The target was elongation factor Tu from Variovorax sp.

Target sequence: MLTTLTTDTVVPDIVVELRLLPTSRGGRMSPIRRGEYRAVFGVEGQYFSCRLFVSMPDGMAPGEVAHFGVQFLVPQVALPFFGVGTRFTLWDHRTIGRGVVLGVPGR

Starting binder: MTRFEQYISDAEWLLRMLRETKDDPKFAGAHASEPFDVLLGAAKLKEDKELTRQIAELAIEVYTAAGYDVPVVAKKIEAVIEALQK

In silico complex, binder last:
């Protein structure tokens, strides 16, 4: 099921599709657990900390693709780098995935 | 979770990341600078003008240094987090 994950009280800064690298390609050894998850998006040699919410009961496993609403920790600095179609890397101590911006709800 | 609590949680995560990734210049830069924007948000929300000024001064010191010592910056961030919660 395609789902844009948002909180009831917060409009996300961007909506993305994330694809986790398989474990065999250097991705995570275990799923990202259900709940709040913080990581870093890399684009154009810049790195921006963010948070998202994994609503899937079993979390998000290596190799999976899913859609998320994402909030940046410092959105005013990050947002100029992320437009619809922008491709980025997902970092948590190392590259563990990649994604593309599907929407920017405030625009 | 309140907006203040979210700021504190984000700053604590950034502090952990700064310490855990200190040897990677890509992450050290982001994790050293983002905390000050987050902590300024928290201090302003609390309407603590003196702490807001102190955080701004620390941010300038870090941003203008030719380089920064991650353990020193991390301790400064930690102290501000503690001060905000008193």
């Amino acid at each position: 099921m395609l789902t844009t994950l948002t909180t009831d009280t917060v409009v996300p800064d961007i909506v993305v599709e994330l694809r986790l690298l398989p474990t065999s390609r250097g991705g995570r050894m275990s799923p990202i657990r259900r709940g709040e998850y913080r990581a870093v998006f890399g684009v154009e040699g810049q790195y921006f900390s963010c948070r998202l919410f994994v609503s899937m009961p079993d979390g998000m496993a290596p190799g999976e693709v899913a859609h998320f609403g994402v909030q940046f920790l410092v959105p005013q600095v990050a947002l100029p780098f992320f437009g619809v179609g922008t491709r980025f890397t997902l970092w948590d101590h190392r590259t563990i995935g990649r994604g593309v911006v599907l929407g920017v709800p405030g625009r | 979770m309140t907006r203040f609590e979210q700021y504190i949680s984000d700053a604590e995560w950034l502090l952990r990341m700064l310490r855990e990734t200190k040897d990677d210049p890509k992450f050290a830069g982001a994790h050293a600078s983002e905390p000050f924007d987050v902590l300024l948000g928290a201090a302003k929300l609390k309407e603590d003008k003196e702490l807001t000024r102190q955080i701004a001064e620390l941010a300038i010191e870090v941003y203008t240094a030719a380089g920064y010592d991650v353990p020193v910056v991390a301790k400064k961030i930690e102290a501000v987090i503690e001060a905000l919660q008193k």

All structures and binding outcomes below were predicted by computer, and none was measured.

## Mutant 1

Changing the starting binder from M to G at position 17, E to T at position 20 and F to R at position 27 was predicted to be very damaging. Binder M17 and E20 had engaged target H93, which G17 left and T20 only grazed. R27 lay against target Y47 instead of V40 and W91. Lost hydrophobic packing and a flexible glycine in helix 1 were plausible causes. The starting binder remained the template, the design on which the next mutant was built.

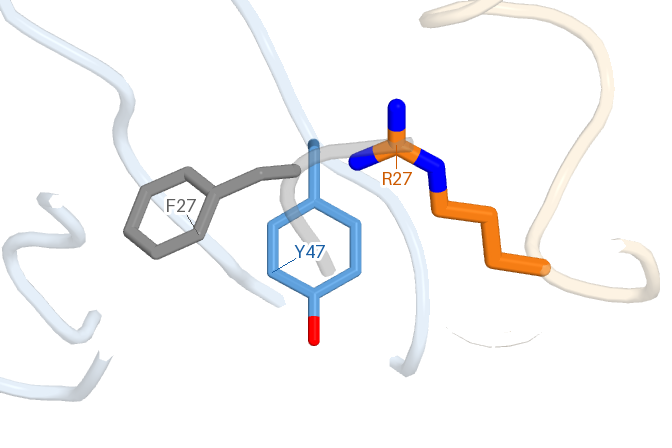
F to R at position 27 near target Y47, with the old binder overlaid on the new pose (old side chain gray, new orange, target blue). Dashes in these pictures mark polar contacts in a single prediction; the text goes by what most predictions agree on, which may be fewer bonds.

## Mutant 2

K to R at position 26, F to I at position 27 and E to Q at position 34 were expected to give a much weaker binder. The mutant could not be placed reliably, so its contacts were unknown. The replaced residues had touched target V40, Y47, S49, V74 and W91.

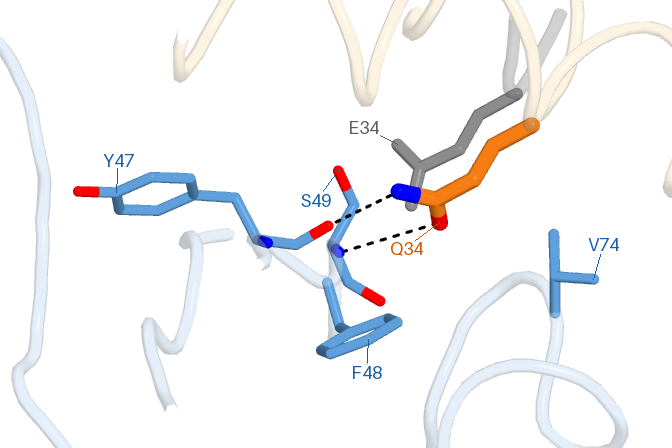
E to Q at position 34, with target Y47, F48, S49 and V74.

## Mutant 3

Together, K to Y at position 26, E to R at position 34 and D to Y at position 37 were predicted to be highly damaging. Binder Y26 and R34 hydrogen-bonded to the target backbone at G45 and Y47, respectively, and Y37 still met target V74. These contacts apparently could not replace the hydrogen bonds from binder E34 to the backbone and side chain of target S49.

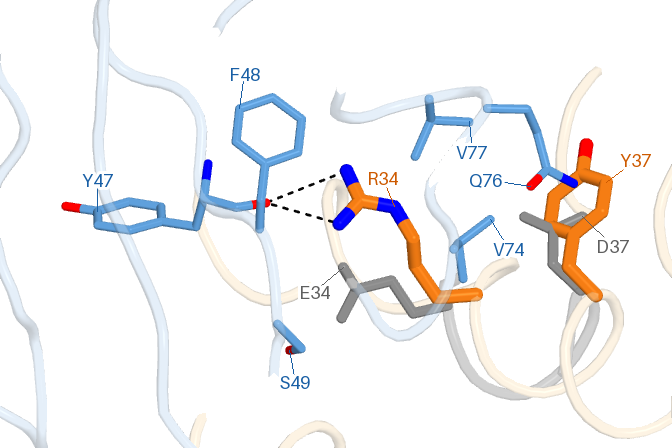
E to R at position 34 and D to Y at position 37, near target Y47, S49, V74 and V77.

## Mutant 4

Q to R at position 6, H to F at position 31 and P to A at position 71 were predicted to be highly advantageous. Binder R6 gained a salt bridge to target E36, despite lying beside the positive target R51. Where binder H31 had only skimmed the surface, F31 rested on target V40 and W91, a hydrophobic patch suited to a nonpolar ring. Binder A71 made no lasting contact. Either interface substitution could have driven the gain, and this mutant became the template.

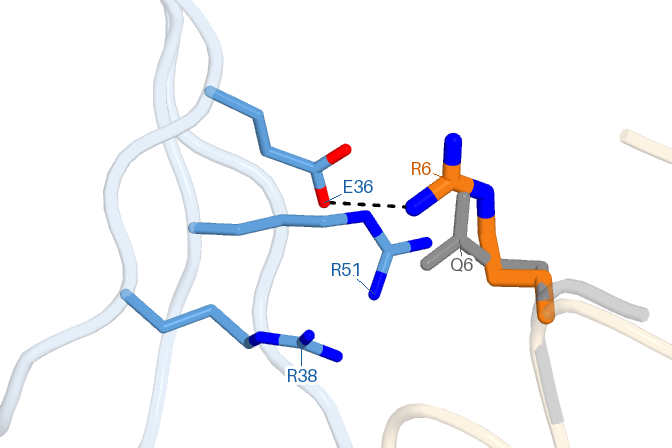
Q to R at position 6, with target E36, R38 and R51.

## Mutant 5

The combination of F to L at position 27, A to L at position 32 and Q to E at position 85 was predicted to be tolerated, with little change. Binder L27 kept the phenylalanine's contacts with target Y47 and W91, suggesting that a ring was not essential there. The other two positions lay outside the interface. The substitutions were not carried forward.

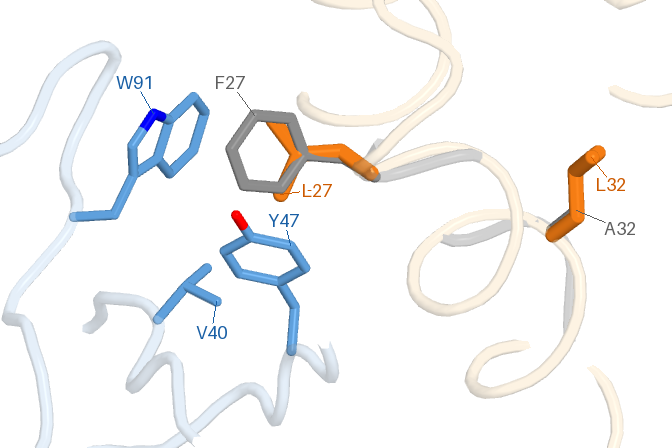
F to L at position 27 and A to L at position 32, with target V40, Y47 and W91.

## Mutant 6

With L to F at position 14, F to T at position 27 and A to G at position 30, the mutant was expected to be a far weaker binder. No dependable complex emerged. The original residues had covered target L73, Y47 and W91, so disturbed hydrophobic packing was one possible reason.

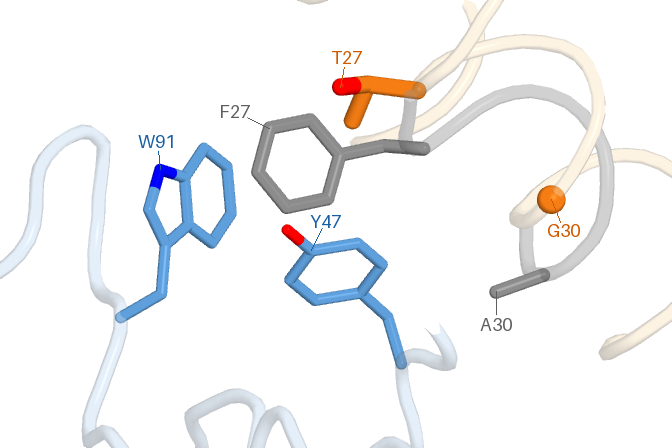
F to T at position 27 and A to G at position 30, overlaid on the template's pose near target Y47 and W91.

## Mutant 7

E to A at position 20 and F to P at position 31 were predicted to be severely damaging. Binder A20 lost the hydrogen bond to target H93, and P31 gave up target V40 and W91, merely brushing Y47. Proline lacks a backbone amide hydrogen and may also have unsettled helix 2.

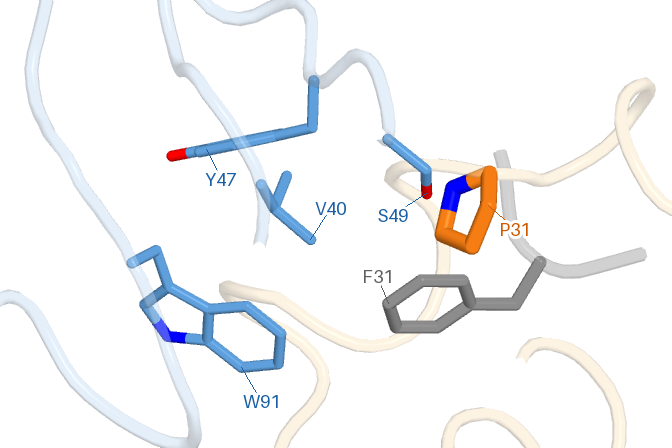
F to P at position 31, with target V40, Y47, S49 and W91.

## Mutant 8

L to I at position 40 and L to E at position 58 were expected to make a stronger binder. Neither position contacted the target steadily, before or after. Elsewhere, binder A30 traded packing against target Y47 for a backbone hydrogen bond to Q46, binder M17 moved from target H93 to W91, and binder F31 left W91. The benefit was presumably indirect, and the contacts did not reveal its origin. This mutant became the template.

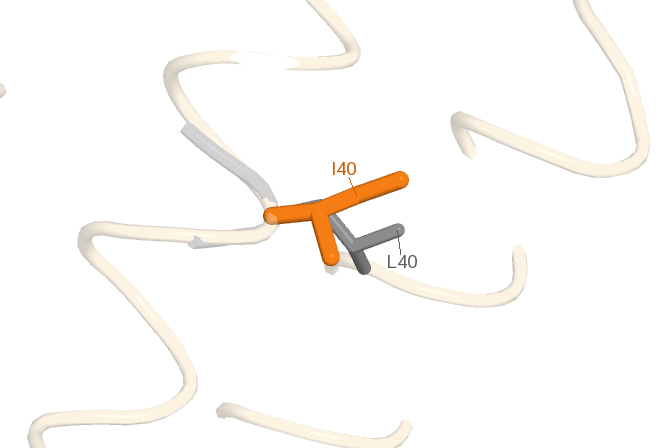
L to I at position 40, with no target residue near enough to draw.

## Mutant 9

Pairing M to L at position 1 with E to Q at position 20 was predicted to be damaging. Position 1 stayed off the interface and binder Q20 still hydrogen-bonded to target H93, so local contacts explained little. The cost may have arisen in helix 2, where binder A30 and F31 lost backbone hydrogen bonds to target Q46 and Y47.

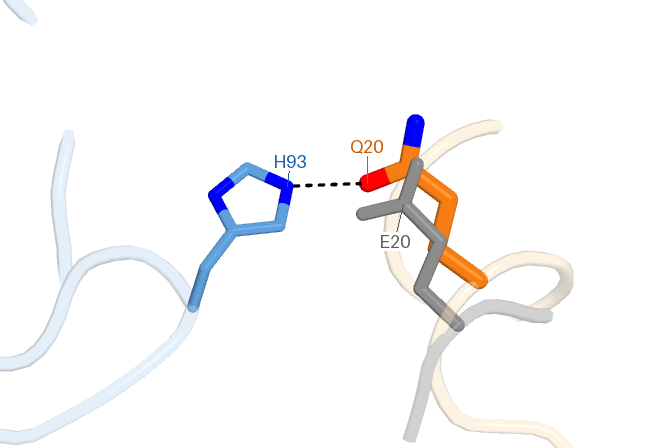
E to Q at position 20, beside target H93.

## Mutant 10

R to E at position 6, K to H at position 26 and A to L at position 30 were expected to yield a much weaker binder. Binder E6 formed a salt bridge with target R51, replacing the one to E36. However, binder H26 lost target Y47, L30 lost target Q46 and F48, and F31 also came away from Y47. Leucine may have been too bulky where alanine had let the chains approach closely.

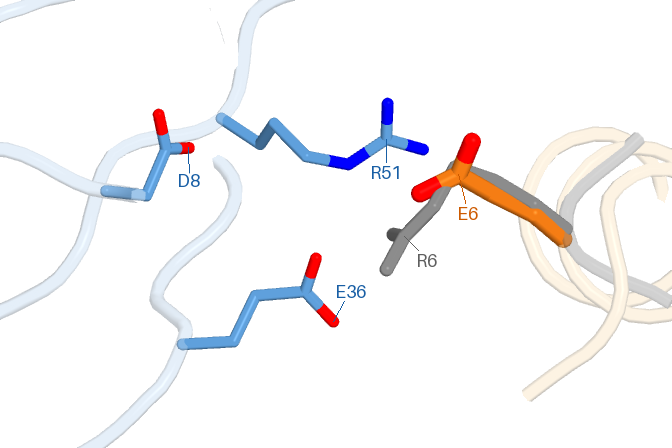
R to E at position 6, with target D8, E36 and R51.

## Mutant 11

This mutant carried L to P at position 14, F to W at position 27 and F to L at position 31, a set predicted to be very damaging. Binder P14 still touched target L73, but neighbouring W13 no longer did, perhaps because proline distorted helix 1. Binder W27 and L31 both reached target V40, while neither retained target Y47.

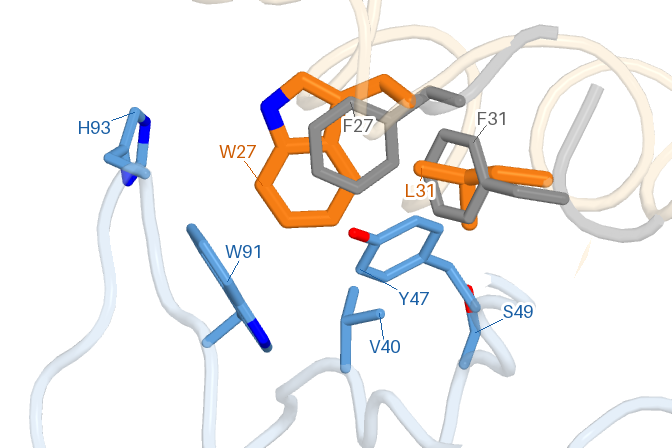
F to L at position 31 and F to W at position 27, near target V40, Y47 and W91.

## Mutant 12

After R to Q at position 6, F to L at position 27 and E to L at position 58, a weaker binder was expected. Binder Q6 lacked the salt bridge to target E36, and A30 lost its hydrogen bond to target Q46. Because binder L27 preserved its contacts and had been tolerated in mutant 5, the reversions at positions 6 and 58 were the likelier causes.

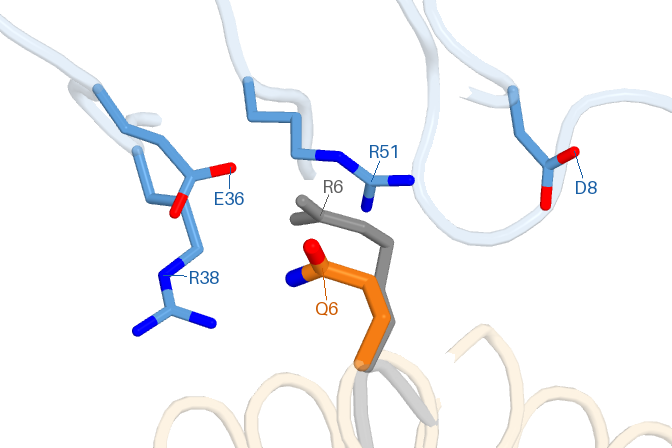
R to Q at position 6, near target E36, R38 and R51.

## Mutant 13

R to N at position 6, D to A at position 10 and F to V at position 31 were predicted to be strongly damaging. The binding geometry was uncertain. Neutral side chains could not reproduce the salt bridges from binder R6 to target E36 or from binder D10 to target R38 and R51, which probably contributed.

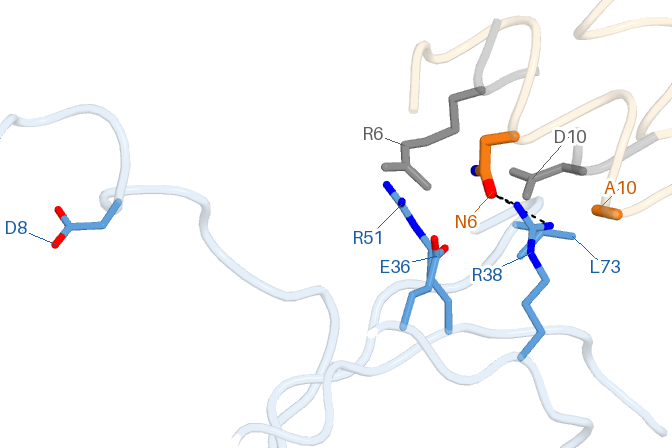
R to N at position 6 and D to A at position 10, near target E36, R38, R51 and L73.

## Mutant 14

The mutant with L to F at position 14 and F to V at position 31 was expected to be a far weaker binder. Binder F14 kept target L73 and added S49. Binder V31 still touched target Y47, but lost the backbone hydrogen bond to it and the contact with V40. Valine's short reach and poor helix propensity may have mattered, although F14 had also appeared in the unfavorable mutant 6.

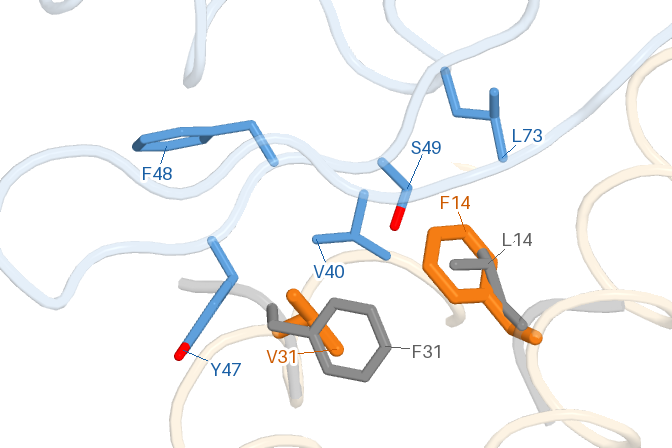
F to V at position 31 and L to F at position 14, near target V40, Y47, S49 and L73.

## Mutant 15

D to E at position 10, W to F at position 13 and K to S at position 26 were jointly predicted to be very damaging. No trustworthy arrangement was found. Binder W13 had spanned target R38, A39, S49 and L73, beside the salt bridges of binder D10, so side-chain size may have mattered here as well as chemical class.

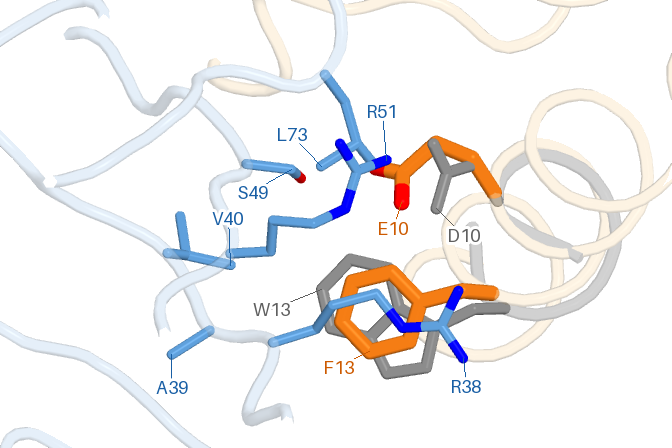
W to F at position 13 and D to E at position 10, overlaid on the template's pose near target R38, S49, R51 and L73.

## Mutant 16

For R to I at position 6 with E to R at position 34, a much weaker binder was expected. Its placement was too doubtful to assign contacts. Isoleucine could not form a salt bridge with target E36, and arginine at position 34 had already failed to hold target S49 in mutant 3, so both were plausible liabilities.

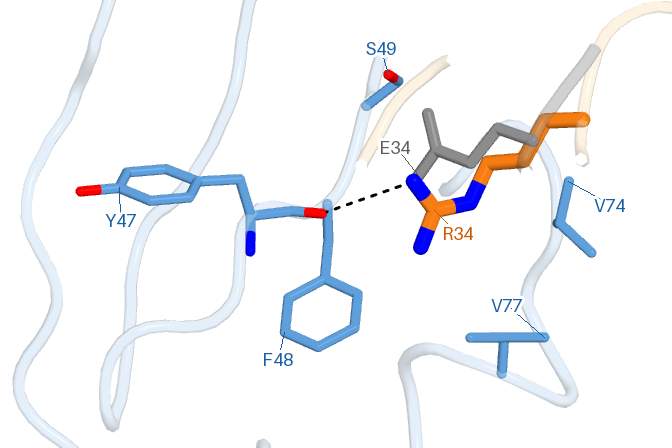
E to R at position 34, near target F48, S49 and V74.

## Final design

Mutant 8 was the best overall and was expected to be a far stronger binder than the start. It carried Q to R at position 6, H to F at position 31, L to I at position 40, L to E at position 58 and P to A at position 71.

Final binder: MTRFERYISDAEWLLRMLRETKDDPKFAGAFASEPFDVLIGAAKLKEDKELTRQIAEEAIEVYTAAGYDVAVVAKKIEAVIEALQK

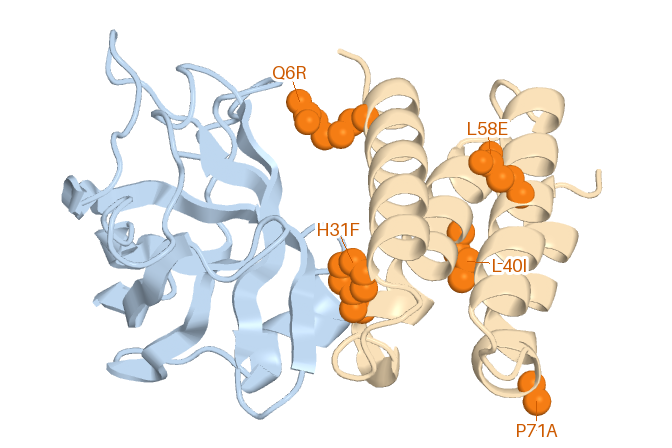
The final complex, with the target pale blue, the binder pale orange and side chains that differ from the start as orange spheres.

Since substitutions always came in groups, preferences at single positions were inferred. On binder helix 1, the predictions favored complementary charges, with R6 facing target E36 and D10 facing target R38 and R51. They also favored keeping hydrophobic W13 and L14 against target L73, and E20 hydrogen-bonded to target H93.

Further along the binder, they favored K26 against target Y47, phenylalanine or leucine at position 27 over target Y47 and W91, a small A30 near target Q46, aromatic F31 on target V40 and Y47, and E34 accepting hydrogen bonds from target S49. Binder I40 and E58 were favored as a pair outside the interface. The predictions argued against proline or glycine in the contacting helices, phenylalanine at position 14, smaller side chains at position 31, and replacing binder D10 or E34.